# Side-chain substitutions in a nanobody modelled against Christensenella GcvH

The site on the glycine cleavage system protein GcvH from Christensenella poses a problem of polar recognition. Its strands and loops mix numerous carboxylates with tyrosines and nonpolar side chains, and a binder must compensate the polar groups it shields from water. All structures and outcomes here were computed, not measured.

Target: MNAPENLRYTQTHEWIAFTQDGKAKIGITDYAQQVLGDVVYVSLPHSGEEYKKGDIFADVESVKTEAEIYMPMDGKILTANMALVEQPQRVNEDAYGSWLVEVRGLKDEGLLGAAEYEKFVEALSTNG

Starting nanobody: EVQLVESGGGLVQAGGSLRLSCVASGISLNRGRHAWYRQPPGNERDWVATILRGNPSYADSVKGRFTVSRDNAKNTLYLQMNSLEPEDTATYYCWDDRRRIWGQGTLVTVSS

Here is the predicted structure of the unmutated complex.
Amino acid sequence: MNAPENLRYTQTHEWIAFTQDGKAKIGITDYAQQVLGDVVYVSLPHSGEEYKKGDIFADVESVKTEAEIYMPMDGKILTANMALVEQPQRVNEDAYGSWLVEVRGLKDEGLLGAAEYEKFVEALSTNG
Amino acid sequence: EVQLVESGGGLVQAGGSLRLSCVASGISLNRGRHAWYRQPPGNERDWVATILRGNPSYADSVKGRFTVSRDNAKNTLYLQMNSLEPEDTATYYCWDDRRRIWGQGTLVTVSS
């Protein structure tokens, strides 16, 4: 498991890529897609939807189960990645390239770096 | 055949209330993302409210005045609209995310 160093992470297995102009992209980590199994459907918000930290904004369904995807902080949806709607298996093939949404309003506060996230994930596999 | 049918629109005075309904046929509304949008005259369709797994979200312009809910037994999505303003005048549409379908719309006119 190799979390990219340039991303930020949550304990609910979202990654955040901060881009220019106050925008950010959000996806699920490689660990999350491994636990989920083969992804068959993603439910993404429309442009203009607004969410508070901890709100469920998206939903990912696999052959085994489904997962709720949590907003890491208050933000407004700019764009949903329609390529994932058409080819949901891209989440399994390239989790860190498969952004779910682009958002505005996110700040790099209270998020995990790659080393912290990898340490968090290791503790899950030893403690359950 | 899969359909979403909105009802409950009409003419109401500013400050009034309306309850919109969206009845689904051919699908179940018991899971997934469902939403209300509105299209003011001569304008683009705007997001109003979403419900996902019982968690609602609202556009700032309607927050505190509108409530989205879902009744799985009646296979119906609701939008309770209180404290209506003339700016709320629009055709209101319901949306089912999984099937990517719209209803036909119901017109709400709020007079001052």
């Amino acid at each position: 498991m190799n979390a990219p160093e340039n991303l930020r992470y949550t304990q609910t297995h979202e990654w955040i890529a901060f881009t220019q102009d106050g925008k950010a992209k959000i996806g699920i980590t490689d660990y999350a897609q491994q636990v989920l199994g083969d992804v068959v459907y993603v439910s993404l918000p429309h442009s203009g939807e607004e969410y508070k930290k901890g709100d469920i904004f998206a939903d990912v369904e696999s052959v085994k189960t489904e997962a709720e995807i949590y907003m890491p902080m208050d933000g407004k949806i700019l764009t949903a990645n329609m390529a994932l709607v058409e080819q949901p298996q891209r989440v399994n093939e390239d989790a860190y390239g498969s952004w779910l949404v682009e958002v505005r309003g996110l700040k790099d506060e209270g998020l995990l770096g790659a080393a912290e996230y990898e340490k968090f994930v290791e503790a899950l596999s030893t403690n359950g | 055949e899969v359909q979403l049918v909105e009802s409950g629109g009409g003419l109401v005075q500013a400050g009034g209330s309306l309850r919109l309904s969206c009845v689904a046929s051919g699908i179940s509304l018991n899971r997934g993302r469902h939403a209300w949008y509105r299209q003011p005259p001569g304008n683009e369709r705007d997001w109003v409210a979403t419900i996902l797994r019982g968690n609602p979200s609202y556009a700032d312009s309607v927050k505190g005045r509108f409530t989205v809910s879902r009744d799985n037994a009646k296979n119906t999505l609701y939008l309770q609209m209180n404290s209506l303003e003339p700016e709320d005048t629009a055709t209101y549409y319901c949306w089912d995310d999984r099937r990517r379908i719209w209803g036909q719309g119901t017109l709400v006119t709020v007079s001052s």

Numbering is sequential along each chain rather than by an antibody scheme. Each design added nanobody mutations to the baseline, the best sequence so far, and was compared with it.

## 1. R33F

Arg33 in CDR1 formed a salt bridge with target Glu49, hydrogen-bonded to Ser43, Tyr51 and the Phe57 backbone, and lay against Pro45. The R33F design was predicted to bind far worse. No reliable complex emerged, probably because phenylalanine offers neither charge nor side-chain hydrogen bonds.

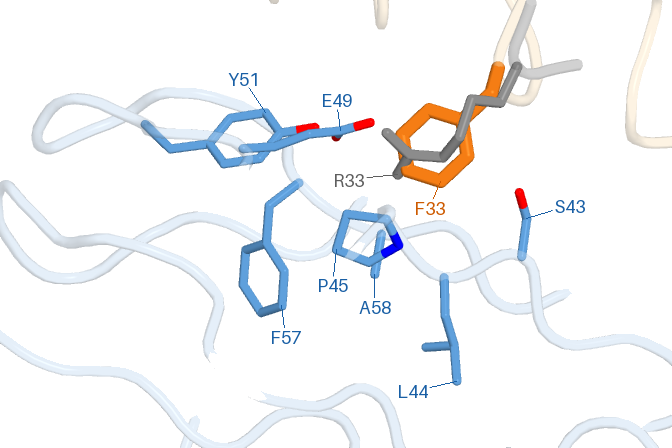
R33F near target Ser43, Glu49 and Tyr51, with the old side chain gray, the new one orange and target residues blue. Each close-up shows one of several predicted models, with close polar atoms joined by dashes; some don't hold up in repeat predictions, and the text doesn't count them.

## 2. R100K

Arg100 in CDR3 only grazed target Val85. With R100K, predicted binding was essentially unchanged, and the mutation was not kept. Lysine preserved both the charge and the marginal contact.

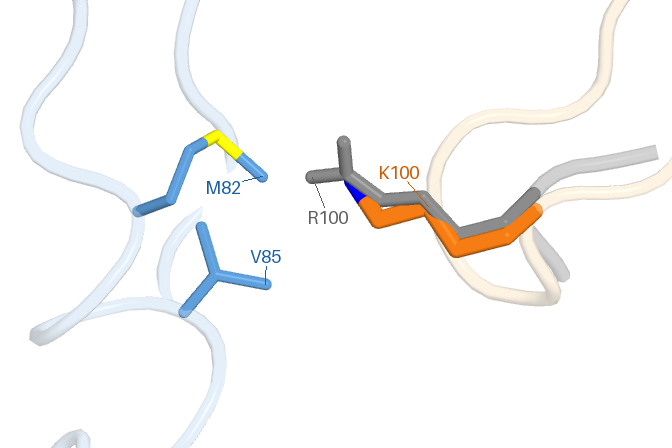
R100K near target Met82 and Val85.

## 3. R33K

R33K altered the arginine linking target Ser43, Glu49, Tyr51 and Phe57. It scored far below the baseline. The binding mode became uncertain despite the conserved charge, suggesting that the reach and spread of guanidinium's hydrogen-bond donors mattered.

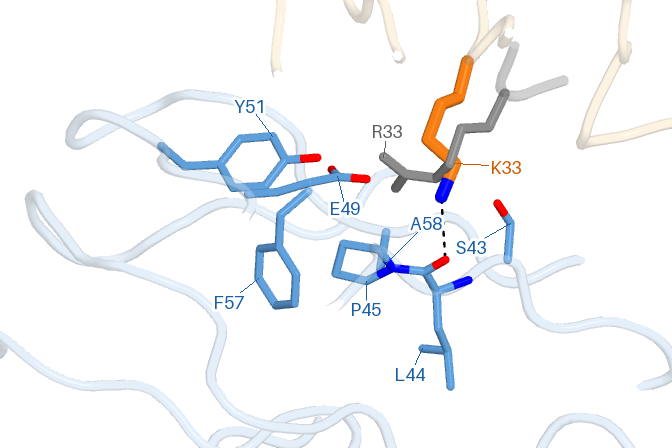
R33K near target Ser43, Glu49 and Phe57.

## 4. G32K

Gly32 in CDR1 had no stable target contact. G32K gave a far better predicted binder and became the baseline. Lys32 formed a salt bridge with target Glu66, a likely source of the gain; binder Arg31, previously paired with that glutamate, no longer made a steady contact.

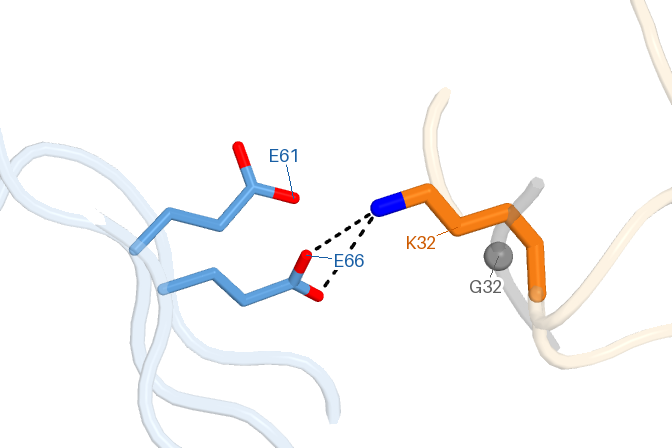
G32K near target Glu61 and Glu66.

## 5. R31I/R53K/D97T/R98K

Besides the unengaged Arg31, this design changed Arg53 in CDR2, paired with target Asp59 and Glu68, and two CDR3 residues: Asp97, hydrogen-bonded to target Tyr41 and Ser43, and Arg98, paired with target Glu61. Predicted binding was far worse. The lysines retained the Glu68 and Glu61 bridges, but the Asp59 bridge disappeared and Thr97 kept only a backbone bond to Tyr41. No single loss could be blamed.

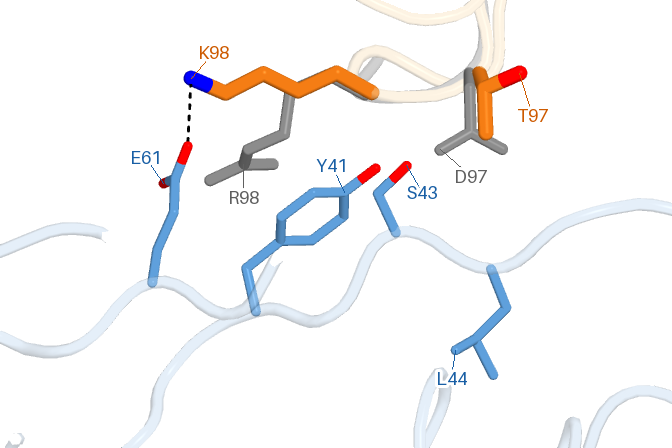
R98K and D97T near target Tyr41, Ser43 and Glu61.

## 6. R33N

In this baseline, Arg33 also packed against target Leu44 and bonded to its backbone. R33N produced a far poorer predicted binder, with no dependable docking. Short, neutral asparagine presumably could not span arginine's partners.

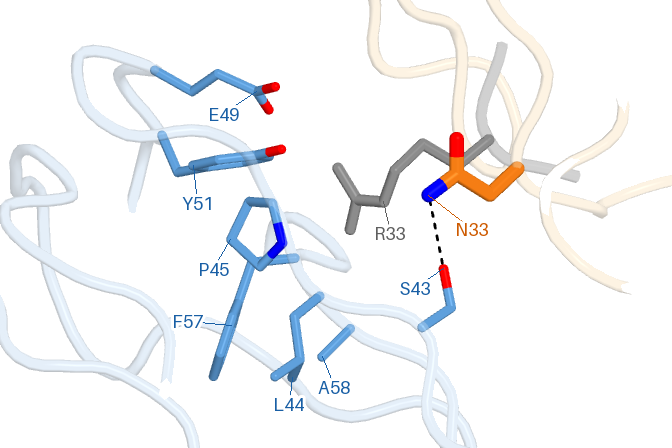
R33N near target Ser43, Leu44 and Glu49.

## 7. R33N/R53K/S57I/R98V

These mutations replaced three salt-bridging arginines and CDR2 Ser57, which touched target Glu49 and bonded to the Glu50 backbone. The combination scored far below the baseline and had no convincing pose. R33N had done the same alone, so little could be learned about the others.

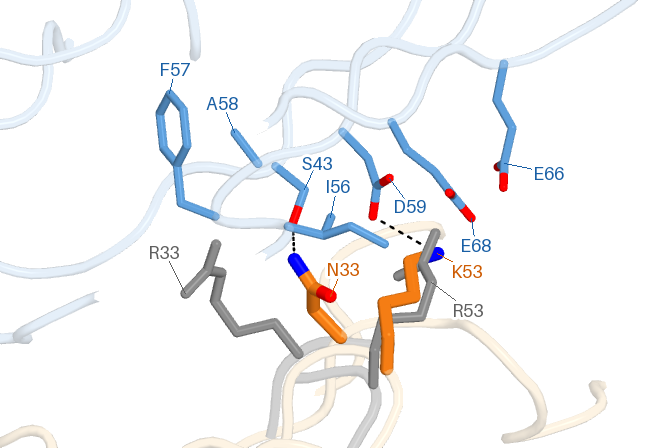
R33N and R53K near target Ser43, Asp59 and Glu68.

## 8. N30S/K32Y/R53G/N55S

Asn30 had no steady partner, Lys32 and Arg53 bridged to target Glu66, Asp59 and Glu68, and CDR2 Asn55 bonded to target Asp55. The design was predicted to bind far worse. Tyr32 reached target Tyr41 and Glu61, Ser55 bonded to the target Ile56 backbone, and binder Arg31 regained Glu66. These contacts apparently did not offset the losses, including Asp97's backbone bond to target Tyr41, but no mutation was isolated.

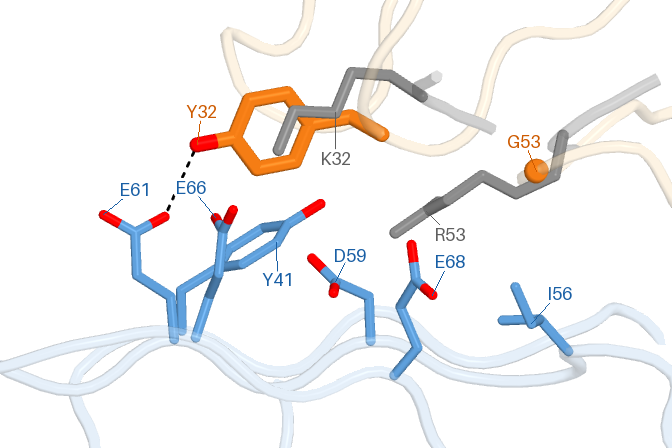
K32Y and R53G near target Tyr41, Asp59 and Glu66.

## 9. R33Y

R33Y placed a phenol where arginine had engaged target Ser43, Glu49 and Tyr51. The result was a far poorer predicted binder. Tyr33 rested on target Ser43 and Leu44 and bonded to His46, while binder Asp97 lost its bonds to target Ser43 and, through backbone, Tyr41. The ring seemingly disturbed neighboring contacts without replacing arginine's network.

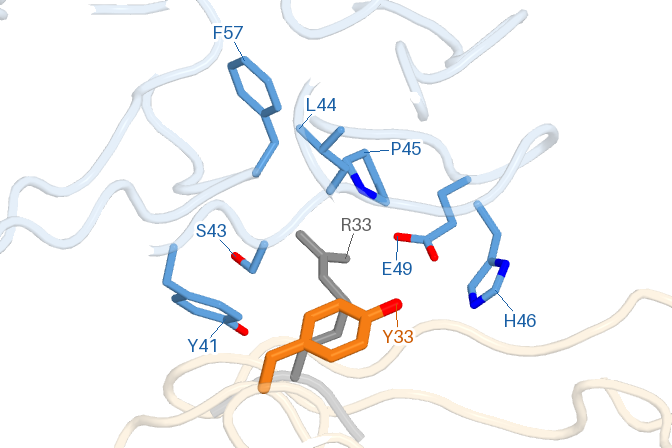
R33Y near target Ser43, Leu44 and His46.

## 10. R31H/K32I/R33Y/R98Y

This design replaced the unengaged Arg31 and the partners of target Glu66, Glu49 and Glu61. It scored far below the baseline, and its placement was uncertain. Removing so much positive charge plausibly hurt, although R33Y was already damaging alone.

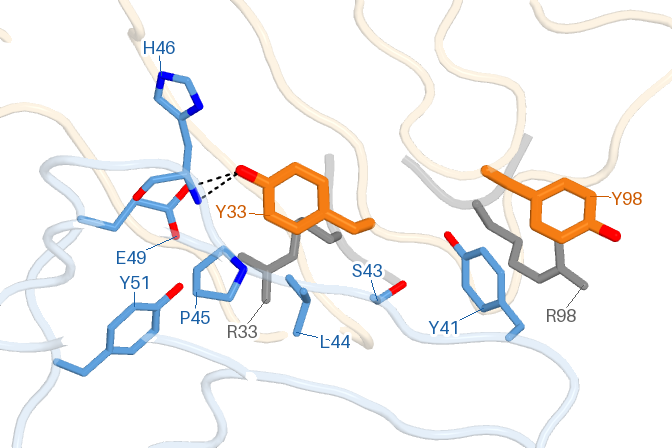
R33Y and R98Y near target Tyr41, His46 and Glu49.

## 11. S28N

Ser28 in CDR1 made no persistent target contact. S28N was predicted to bind better and joined G32K in the baseline. Asn28 made none either, so contacts did not explain the gain.

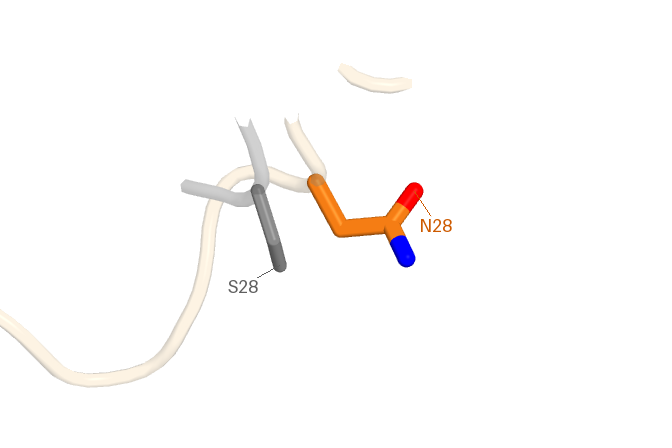
S28N, with no target residue close enough to draw.

## 12. N55R

Asn55 hydrogen-bonded to target Asp55. N55R scored below the baseline. Arg55 formed a salt bridge with that aspartate but also approached target Lys52, and binder Asp60 neared target Glu50. Repulsion between like charges may have outweighed the new pair.

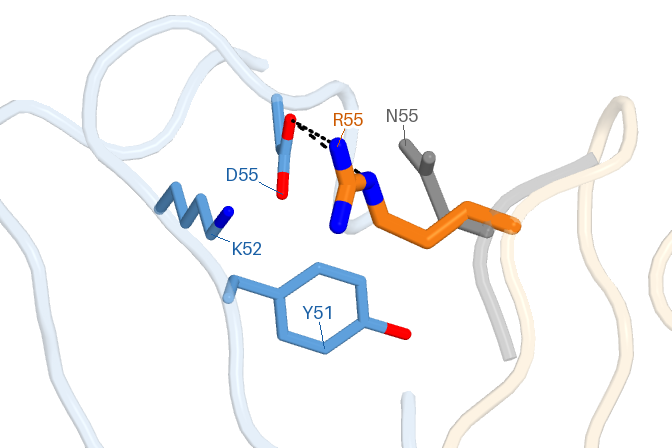
N55R near target Tyr51, Lys52 and Asp55.

## 13. R100A

Arg100 brushed target Tyr41, Val42 and Val85. R100A yielded a poorer predicted binder. Alanine made no lasting contact, though losing such faint interactions did not clearly account for the decline.

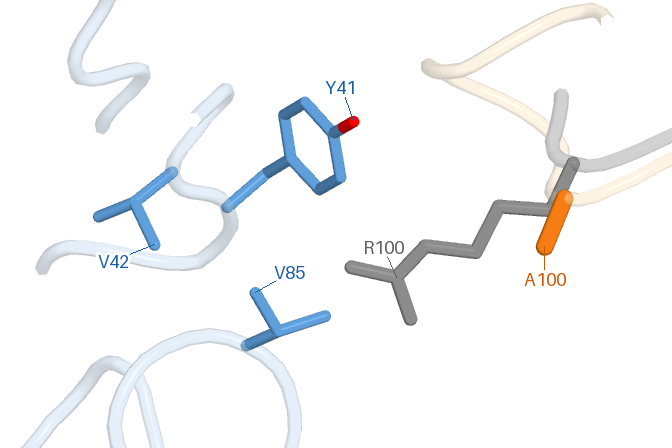
R100A near target Tyr41, Val42 and Val85.

## 14. D97G

Asp97 bonded through its side chain to target Tyr41 and Ser43. D97G was predicted to bind far worse. As with threonine earlier, only the backbone bond to Tyr41 survived, suggesting that the carboxylate was valuable as an acceptor for the target's hydroxyls.

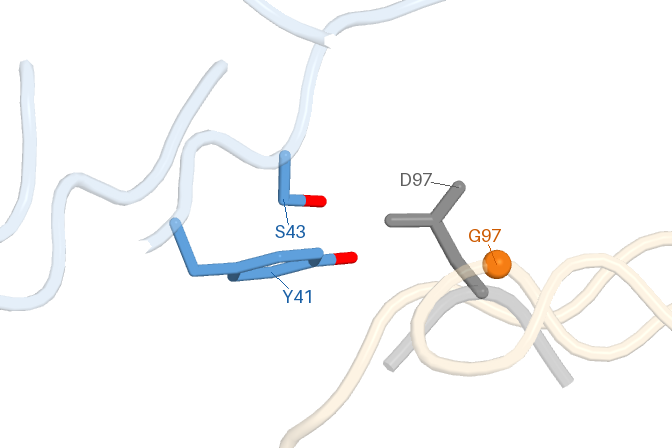
D97G near target Tyr41 and Ser43.

## 15. R33L/T50Q/L52P/R53K

Along with Arg33 and Arg53, this design changed CDR2 Thr50, bonded to target Glu49, and Leu52, seated against target Ile56 and Phe57. It scored far below the baseline, without a credible complex. Losing Arg33 may have sufficed, and proline could also have distorted CDR2.

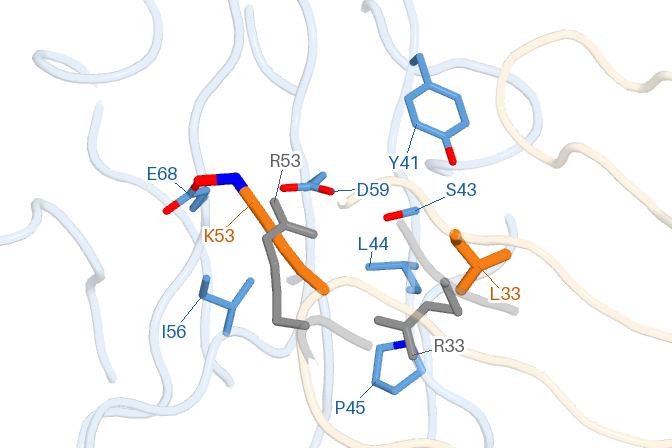
R33L and R53K near target Ser43, Ile56 and Asp59.

## 16. R98V

Arg98 lay along target Tyr41, made a backbone bond to it and paired with Glu61. R98V was a far poorer predicted binder. Valine scarcely reached Tyr41, implying that a long cationic side chain suited this ring and its neighboring carboxylate.

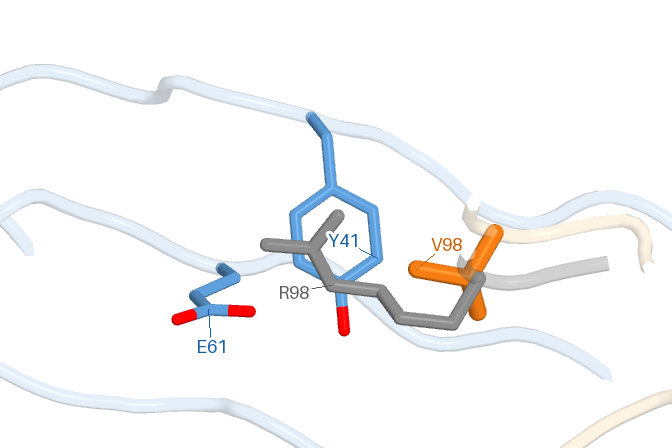
R98V near target Tyr41 and Glu61.

## 17. T50I

Thr50 both touched and hydrogen-bonded to target Glu49. With T50I, predicted binding was far worse. Isoleucine packed against target His46 and Glu49, probably shielding the carboxylate without satisfying it. Binder Tyr37 gained a bond to target His46, while Arg53 lost its bridge to target Asp59.

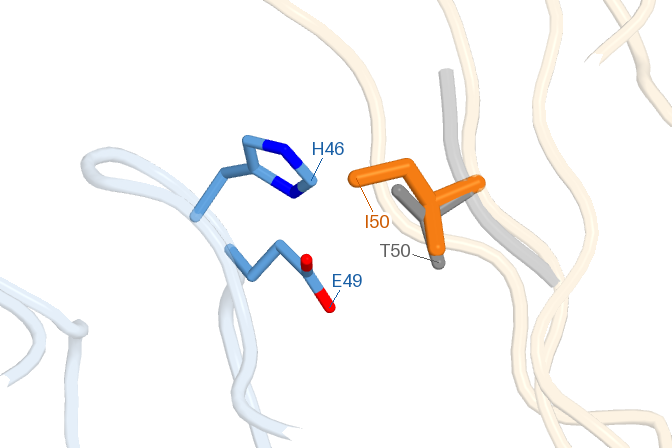
T50I near target His46 and Glu49.

## 18. R53A/N55V/P56I/R100N

Arg53 contacted target Ile56, Asp59 and Glu68, Asn55 bonded to target Asp55, Pro56 had no steady partner, and Arg100 was peripheral. This design scored above the baseline and replaced it. Ala53 still touched target Ile56, Val55 packed against target Tyr51 and Asp55, and binder Ile56 and Asn100 made no stable contacts. Nonpolar packing may have helped, but credit could not be assigned. Arg53's salt bridges were evidently dispensable in this combination.

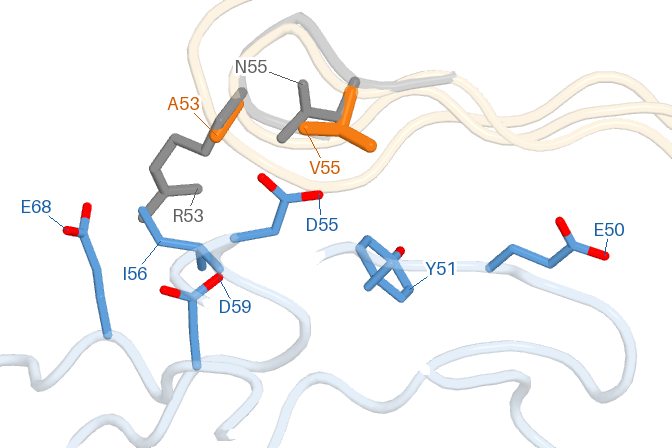
R53A and N55V near target Tyr51, Asp55 and Ile56.

## 19. R33Y/A53Y/S57A/R98H

These mutations replaced Arg33 and Ser57, both touching target Glu49, Ala53 beside target Ile56, and Arg98, paired with target Glu61. The design was predicted to bind far worse and could not be placed reliably. This agreed with earlier single mutations at 33 and 98, leaving the other changes unresolved.

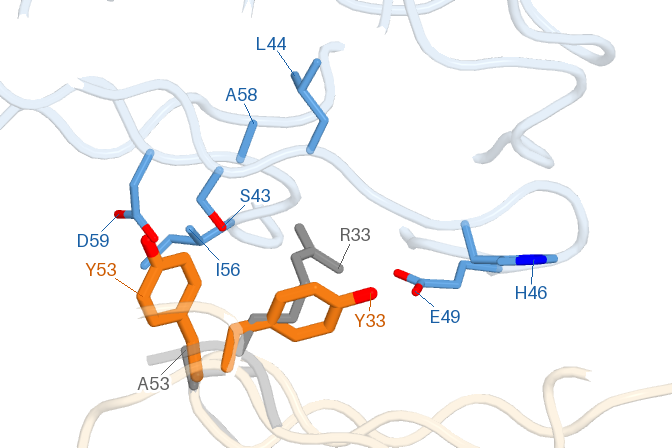
R33Y and A53Y laid onto the earlier design's pose, near target His46, Glu49 and Ile56.

## The resulting interface

Design 18, carrying S28N/G32K/R53A/N55V/P56I/R100N, was best overall. It was predicted to bind far better than the starting nanobody, with a confidently modelled interface.

Final nanobody: EVQLVESGGGLVQAGGSLRLSCVASGINLNRKRHAWYRQPPGNERDWVATILAGVISYADSVKGRFTVSRDNAKNTLYLQMNSLEPEDTATYYCWDDRRNIWGQGTLVTVSS

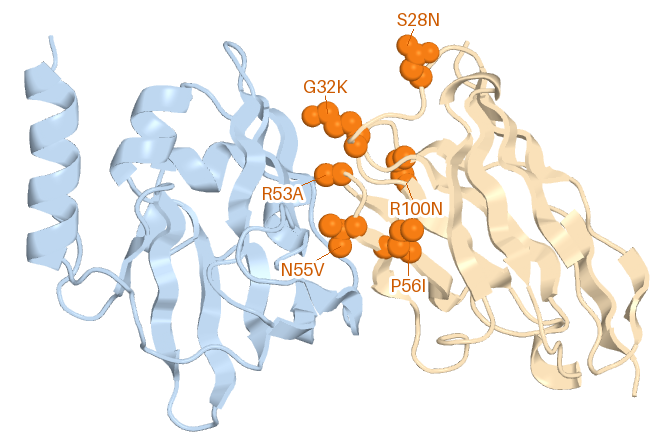
The final complex, with the target pale blue, the binder pale orange and side chains that differ from the start as orange spheres.

The predictions favored a precisely matched polar core. Binder position 33 called for arginine, joining target Glu49, Ser43, Tyr51 and nearby backbone; lysine, asparagine and aromatic replacements all scored far lower. Also favored were Lys32 facing target Glu66, a hydroxyl at 50 for target Glu49, a carboxylate at 97 for target Tyr41 and Ser43, and a long cation at 98 for target Tyr41 and Glu61.

Around this core, binder Leu52, Ala53 and Val55 covered target Ile56, Phe57 and Tyr51, and framework Tyr37 and Trp47 met target His46, although none was tested alone. Asn28 helped without a visible contact. The predictions disfavored replacing the core's polar side chains with nonpolar ones, trimming position 100 to alanine, and placing arginine at 55 beside target Lys52. Even on this acidic surface, the value of a positive charge appeared to depend on its exact position.